Variants of a helical minibinder against a bAvd-like domain

The starting design is a 67-residue minibinder whose two helices, joined by a loop, lie against a largely helical face of a bAvd-like domain-containing protein from the Parcubacteria group.

Target sequence: MKEEKKEAPIYLKFYLLIKELDKMVENFPKHQKYTLGNQTLEMAWDCIDLVIEANNASFYQKKHKISELSDCFDKLKIRLRMSQELGLISTGQFAHIQSEYMSEIGEMIGGWWKWSLDPKNNKKIISYEYI

Starting design: SELQAELARLQRIYKEISAAKKQLQDEKETEGEHADRLQKLINLAQEIIDGLETEIKETVAKIKAAQ

This is the structural model for those sequences.
């Protein structure tokens, strides 16, 4: 698969998603706002924490941290689907979130993980040897 | 040219990340909740800005060498 340069970093996509989700969660019924709503927002923040950790991780740890991010992202996806199925966000809102954020973030995580598996990409210091 | 298109892309991303950094700084100053996480995002934005500045300088140099 051809690697394409990113237009925006993954952490910015997560942050913009959080801002949109915050507005949606504000409108949840009170008991879901303080349970499913807050859990969803905190999970999105946990994803940001894991992006930062994966970015800072050494070569050996980086793929493991990206896998942790992928798992956290999957949990976020489940909660967003639950919110839609429970009628807390509309089908239109869910479609917007999927097309503007979740699909692209998923592709970025997958590409980053594949990148981290390739031994040639783990030679940041050694990359000058191939120039 | 490919180099001109790449420079324009880098400059656009530079402006976007710089604006995002400013927005994060403003929100950190007005939002007490998540201040530590916001600071970490500001730091990450700065790392990206520094990298973009280097890439832009290199791309400009390549364009000048090709003229």

Every structure and every effect on binding described here comes from computational prediction, and none is measured.

On the binder's first helix, Ile17, Ala20 and Leu24 rest on target Pro9, Leu12 and Tyr15, while binder Arg12 and Glu27 pair with target Glu7 and Lys19. On the second helix, Leu41, Leu44 and Ile48 gather around target Tyr11. Binder His34 and Arg37 lie against target Trp45, and the arginine also forms salt bridges with target Glu42, Asp46 and Asp49. Each variant is made from the best design so far and compared with it.

The first variant combines E16M, E33K and E47Q and is predicted to strengthen binding. In the first helix, Glu16 only grazes target Glu7, whereas methionine lies along target Glu7, Ala8 and Pro9. In the binder's loop, Lys33 comes just within reach of target Asp22. Binder Gln47 keeps the glutamate's hydrogen bond to target Asn55 and adds contact with Ile126. The extra packing may explain the gain, though no substitution can be credited alone. All three are carried forward.

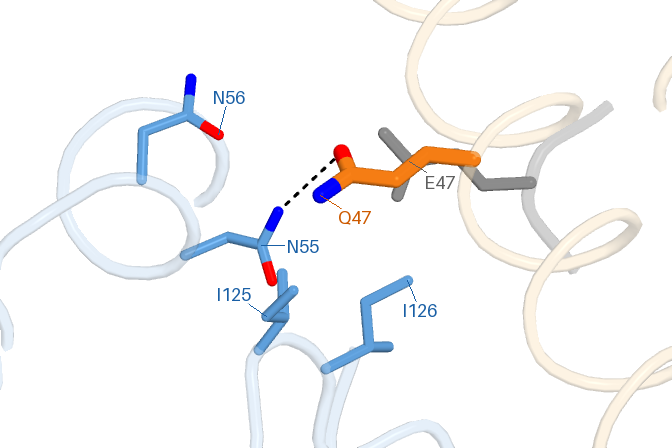
E47Q beside target Asn55, Asn56 and Ile126, with the old side chain gray, the new one orange and target residues blue. Each close-up shows one of several predicted models, with close polar atoms joined by dashes; the text goes by what most predictions agree on, which may be fewer bonds.

Introducing L38I, L41F and L44N into the second helix is predicted to weaken binding. Binder Ile38 keeps target Tyr15 but loses Trp45, Phe41 trades target Tyr11 for Trp45, and Asn44 leaves target Tyr11 for Ile52. Taking two leucines away from the same aromatic ring is a plausible cost.

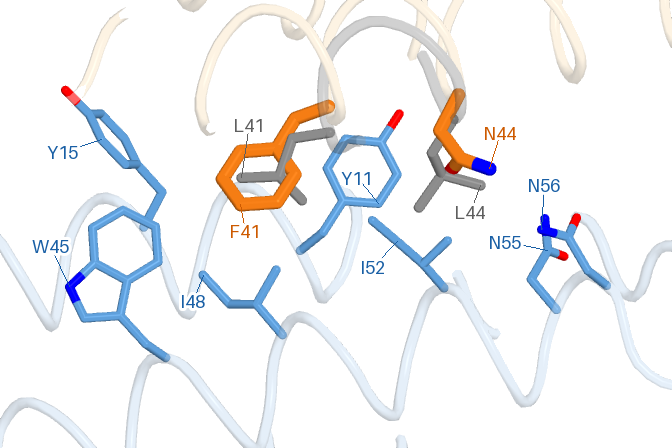
L41F and L44N among target Tyr11, Trp45, Ile48 and Ile52.

The variant with R9E, I13Q and D36E scores far below the best design so far. Binder Arg9 forms a salt bridge with target Glu129, which a glutamate might repel, while binder Ile13 and Asp36 have no consistent partners. The variant cannot be placed reliably on the target, so this explanation is tentative.

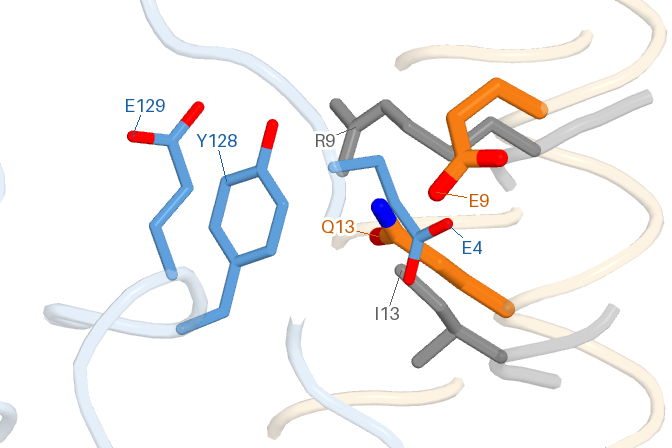
R9E and I13Q with target Glu4, Tyr128 and Glu129.

Together, R9L, R12Q and E27K in the first helix are predicted to be very damaging. Binder Leu9 cannot keep the salt bridge to target Glu129, and Gln12 merely brushes target Lys6. Binder Lys27 rests on target Tyr15 but brings a positive charge close to Lys19. A lost attraction and a new repulsion may both contribute.

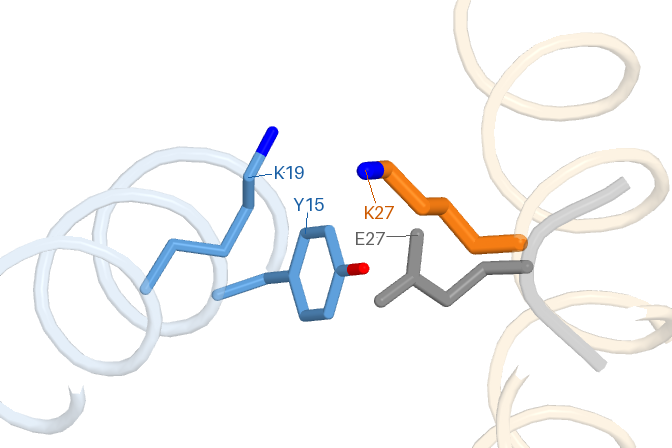
E27K beside target Tyr15 and Lys19.

The combination of R9K, L41F and L44M is predicted to be neutral. Binder Lys9 preserves the salt bridge with target Glu129, Phe41 retains the leucine's contacts with target Tyr11, Ile48 and Ile52, and Met44 stays on target Tyr11 while reaching Asn55. Preserving charge and hydrophobic cover seems sufficient here, although binder Arg37 loses its links to target Glu42 and Asp46. These substitutions are not kept.

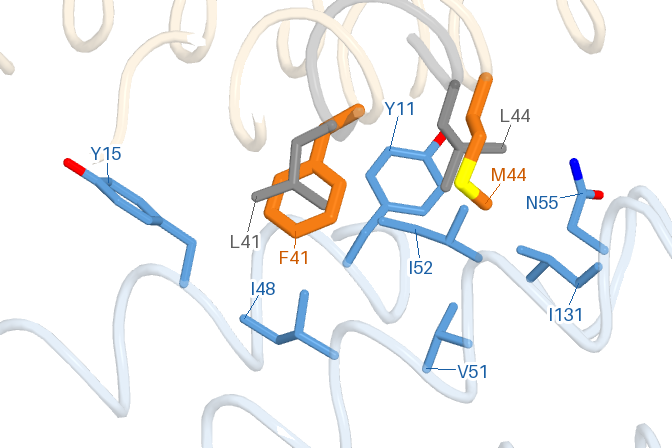
L41F and L44M with target Tyr11, Ile48, Ile52 and Asn55.

With E6F, R12K and A45L, binding is predicted to weaken greatly. Binder Glu6 and Arg12 make no steady contact in the best design so far, and Ala45 sits at the edge of target Tyr11. A leucine there might crowd the ring, but the variant's placement is too uncertain to show this.

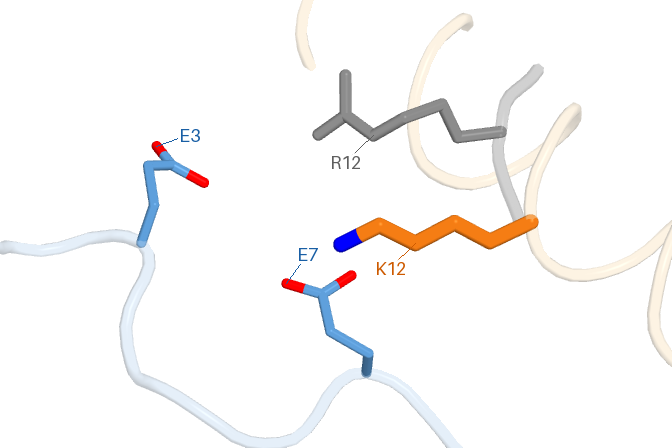
R12K, overlaid on the earlier design's pose, with target Glu3 and Glu7.

On its own, E27L is predicted to be harmful. Binder Glu27 only lightly touches target Tyr15 and Lys19, and leucine settles against Tyr15. Because the added packing does not compensate, a negative charge near the target lysine probably matters, which also fits the result with E27K.

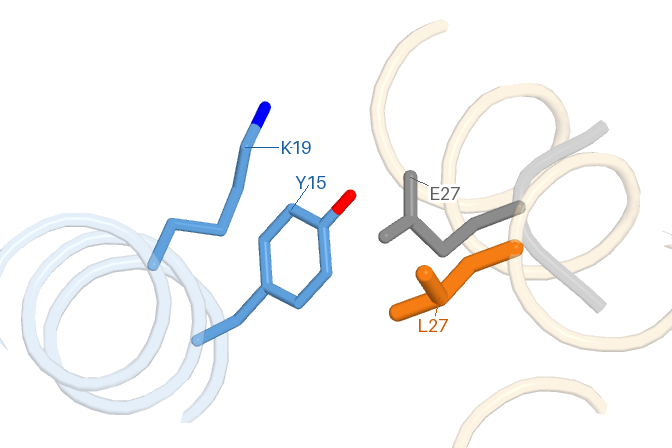
E27L next to target Tyr15 and Lys19.

The single substitution Q23I is predicted to strengthen binding greatly. In the first helix, Gln23 skims target Tyr15 and Lys19, whereas isoleucine packs against target Leu12, a natural partner for a branched nonpolar side chain. Elsewhere, binder Glu27 gains a hydrogen bond to target Tyr15 and Gln47 gains one to target Asn56, while binder Arg37 loses target Asp46 and Asp49 and binder Leu41 leaves target Tyr11. The benefit may come from both the hydrophobic contact and this resettling. Q23I is carried forward.

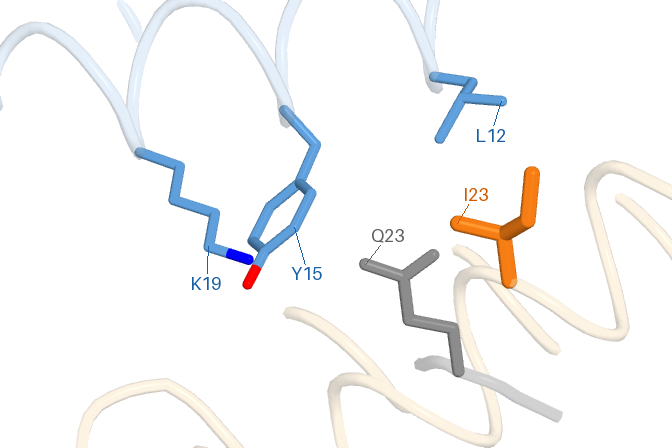
Q23I with target Leu12, Tyr15 and Lys19.

In the second helix, R37M, Q47Y and G51M are predicted to be strongly deleterious. Binder Met37 touches target Trp45 and Ile48 but cannot pair with Glu42. Binder Tyr47 exchanges hydrogen bonds to target Asn55 and Asn56 for contact with Ile126. Binder Met51 lies on target Ile126 and Tyr128, without the backbone hydrogen bond that glycine makes to that tyrosine. The new packing apparently cannot replace these polar interactions.

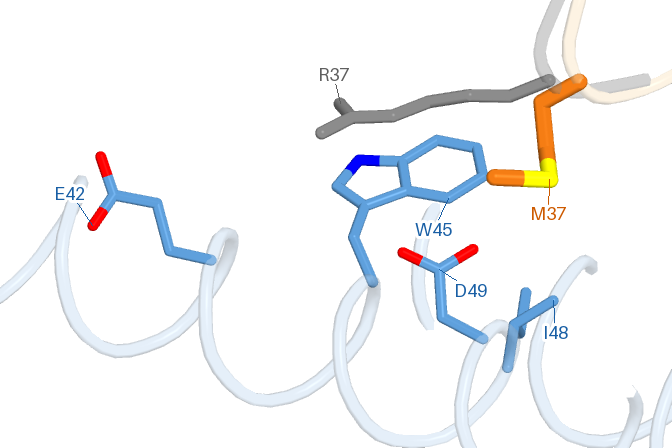
R37M among target Glu42, Trp45, Ile48 and Asp49.

A variant carrying H34Q, R37P and L38V scores far below the best design so far. In the binder's loop, Gln34 gives up the histidine's contact with target Trp45. Binder Pro37 still touches that ring but loses the salt bridge to target Glu42, and Val38 stays on target Tyr15. Proline lacks a backbone amide hydrogen and may also disturb the second helix.

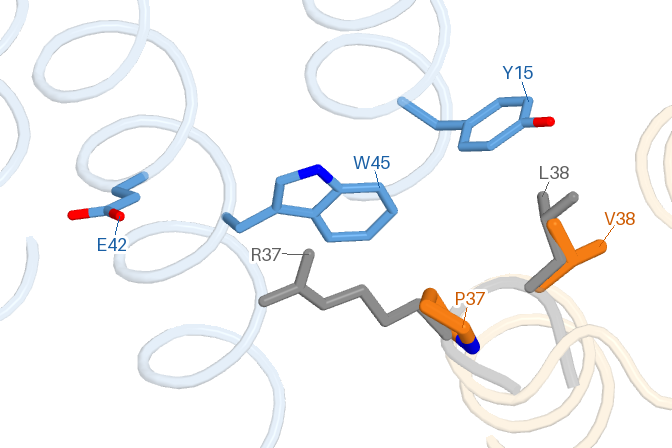
R37P and L38V with target Tyr15, Glu42 and Trp45.

Combining M16R, R37K and L52Q is predicted to weaken binding. Binder Arg16 retains target Glu7 but loses Ala8 and Pro9, and binder Gln52 drops the leucine's contact with target Tyr128. Binder Lys37 remains on target Trp45 yet no longer pairs with Glu42, so conserving a charge need not conserve a salt bridge. Any of these losses could be responsible.

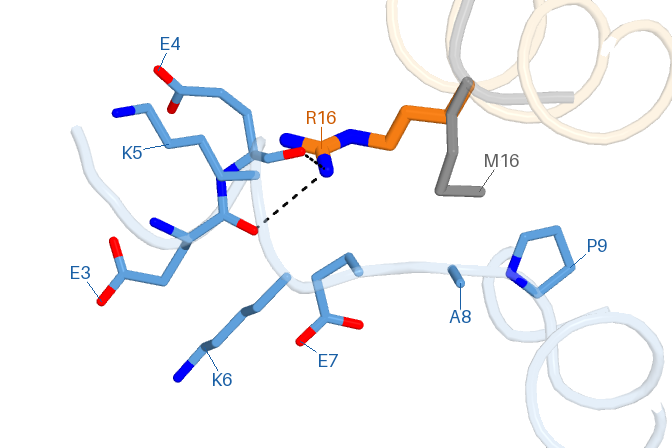
M16R alongside target Glu7, Ala8 and Pro9.

The set E31Y, A45W and L52M is predicted to be very harmful. Binder Tyr31, in the loop, makes only glancing contacts, and Met52 keeps target Tyr128. Binder Trp45 touches target Tyr11, as alanine does, and extends to Ile131. Meanwhile the first helix gains contacts at target Tyr128 and Glu129 but loses others at Glu7, Ala8 and Pro9, suggesting that the bulky ring shifts the binder.

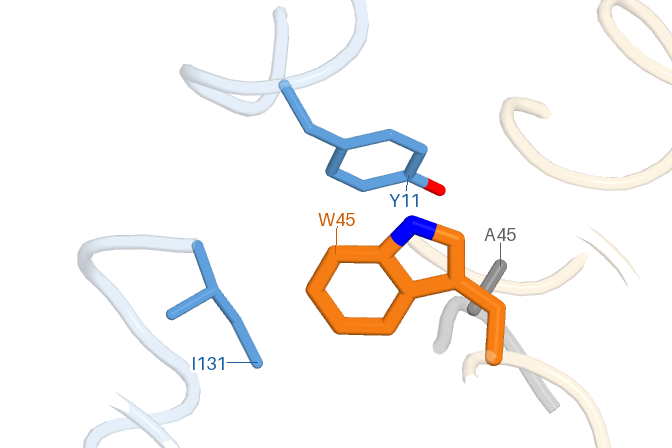
A45W with target Tyr11 and Ile131.

With L38V, L41Y and L44M, predicted binding weakens sharply. Binder Val38 keeps target Tyr15, and Met44 adds target Ile52. Binder Tyr41 reaches beyond target Ile48 to Trp45 and Ile52 and hydrogen-bonds to Asp49. However, binder Glu27 loses its polar links to target Tyr15 and Lys19, which binder Glu31 takes over. The local contacts do not explain the decline, though this rearrangement may.

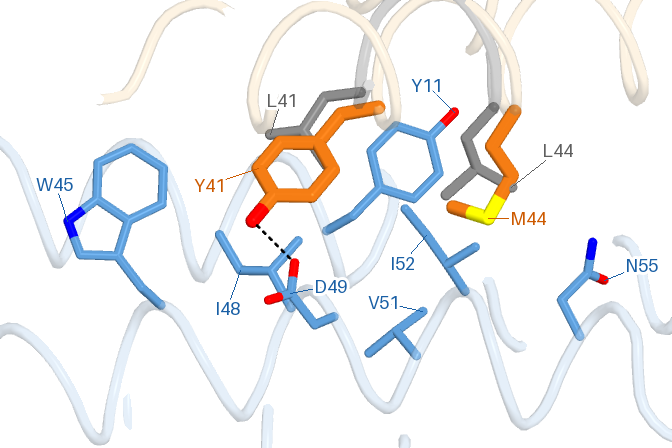
L41Y and L44M among target Tyr11, Trp45, Ile48, Asp49 and Ile52.

Made alone, L41F is predicted to be highly damaging. Phenylalanine keeps target Ile48 and adds Tyr11 and Ile52, but binder Leu24 leaves target Tyr15, and binder Lys33 and Arg37 lose salt bridges to target Asp22 and Glu42. The ring may gain its contacts at the expense of the wider fit. It was tolerated alongside R9K and L44M before Q23I was present, so its effect appears to depend on context.

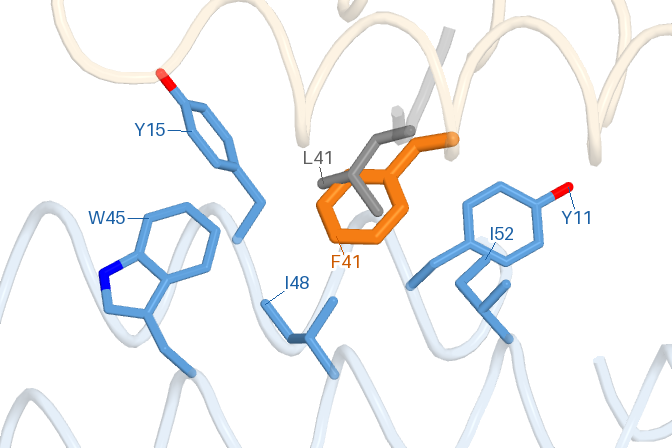
L41F with target Tyr11, Tyr15, Ile48 and Ile52.

The R37H variant scores below the best design so far. Histidine still lies against target Trp45 but forms no salt bridge with Glu42, and binder Gln47 loses its hydrogen bond to target Asn56. Arginine probably suits this site because it can cover the ring while carrying a positive charge to the acid.

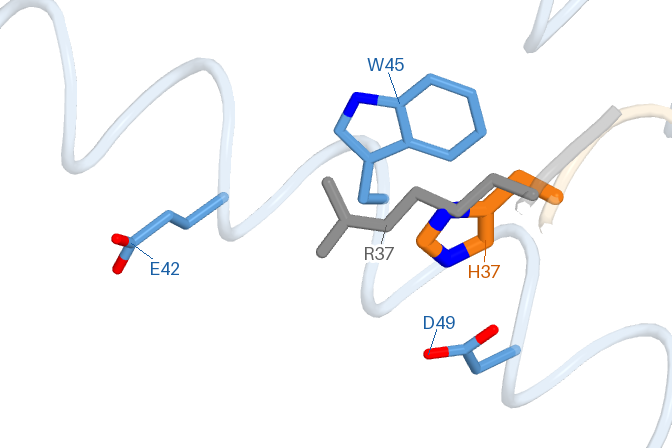
R37H beside target Glu42, Trp45 and Asp49.

In the first helix, I17H is predicted to be beneficial. Isoleucine contacts only target Pro9. Histidine keeps that contact, packs against target Tyr11, and hydrogen-bonds to both Tyr11 and the backbone of Tyr128. Its flat ring with polar nitrogens seems well matched to a site offering both packing and hydrogen-bond partners. I17H is carried forward.

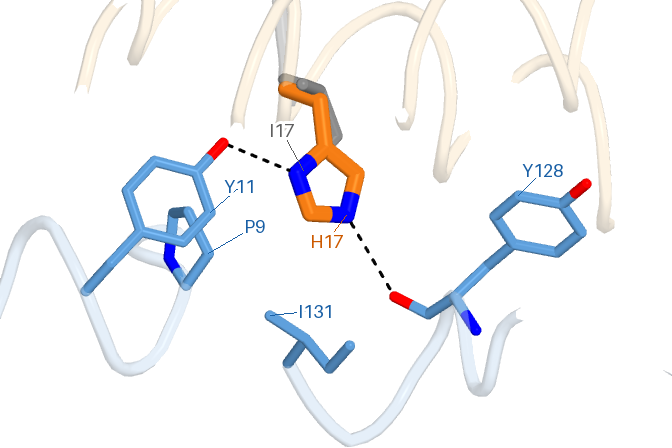
I17H among target Pro9, Tyr11, Tyr128 and Ile131.

One helical turn away, I13R is predicted to be tolerated, with essentially no change in binding. Like isoleucine, arginine lies against target Tyr128 and Glu129. It gains a hydrogen bond to the Tyr128 backbone while binder His17 loses its own, so the changes may cancel. Binder Ile13 is retained.

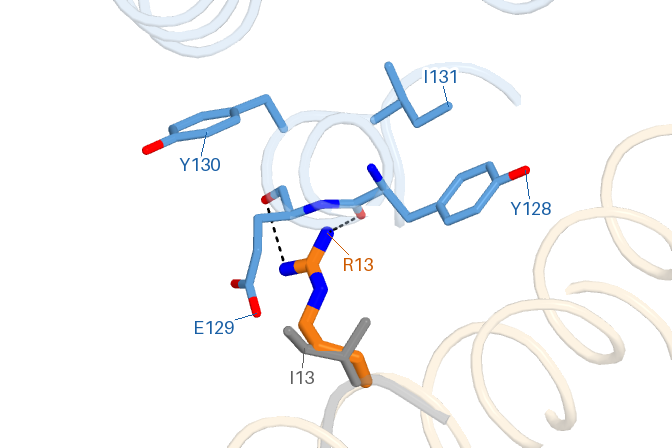
I13R next to target Tyr128 and Glu129.

The substitutions H17M, R37W and L41V are together predicted to weaken binding greatly. Binder Met17 keeps only target Pro9, losing the histidine's hydrogen bonds. Binder Trp37 spreads over target Tyr15, Trp45 and Ile48 without the Glu42 salt bridge, and binder Val41 leaves target Tyr15 and Ile48 for Tyr11. The loss of polar anchors is a likely contributor.

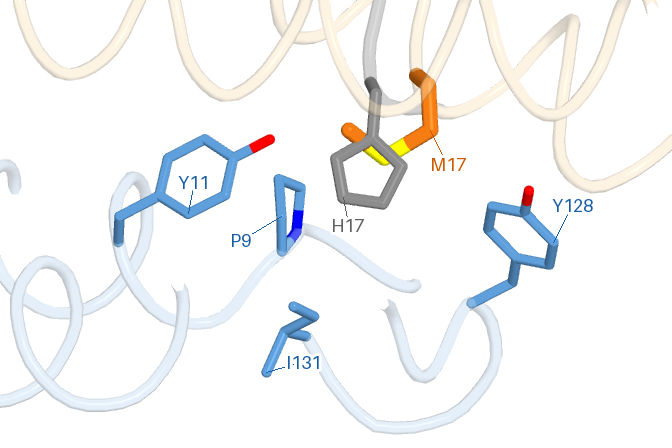
H17M with target Pro9, Tyr11 and Tyr128.

The best design overall carries E16M, I17H, Q23I, E33K and E47Q. It has a confidently modelled interface and is predicted to bind far more strongly than the starting design.

Final design: SELQAELARLQRIYKMHSAAKKILQDEKETEGKHADRLQKLINLAQQIIDGLETEIKETVAKIKAAQ

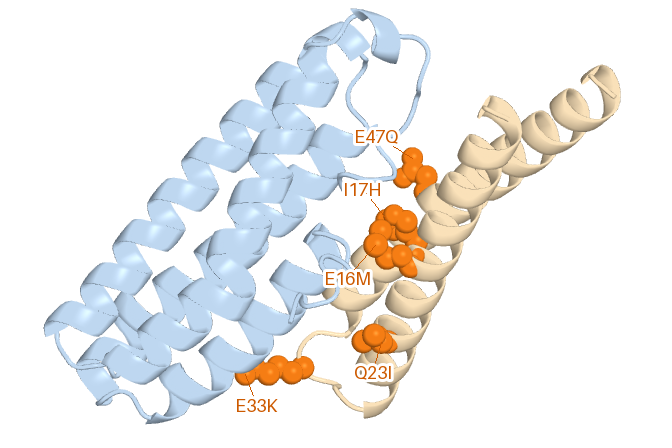
The whole final complex, with the target pale blue, the binder pale orange and the side chains that differ from the start as orange spheres.

Against this target, the predictions favor a nonpolar core over target Tyr11, Leu12 and Tyr15, supplied by binder Ala20, Ile23, Leu24, Leu38, Leu41, Leu44, Ala45 and Ile48. The clearest individual gains come from isoleucine at binder position 23, against target Leu12, and histidine at 17, which both packs and hydrogen-bonds. Binder Met16 extends the packing along target Glu7 to Pro9, and binder Gly51 and Leu52 meet target Tyr128, although these were changed only in combinations.

Around that core, the predictions favor complementary polar groups: binder Glu27 by target Lys19, and binder Arg37 across target Trp45 to Glu42. Less directly, they support a positive side chain at binder position 9 for target Glu129, lysine at 33 for target Asp22, and glutamine at 47 for target Asn55 and Asn56. They generally disfavor aromatic rings at binder position 41, combinations that enlarge position 45, like charges facing each other, and extra packing obtained by giving up salt bridges or hydrogen bonds.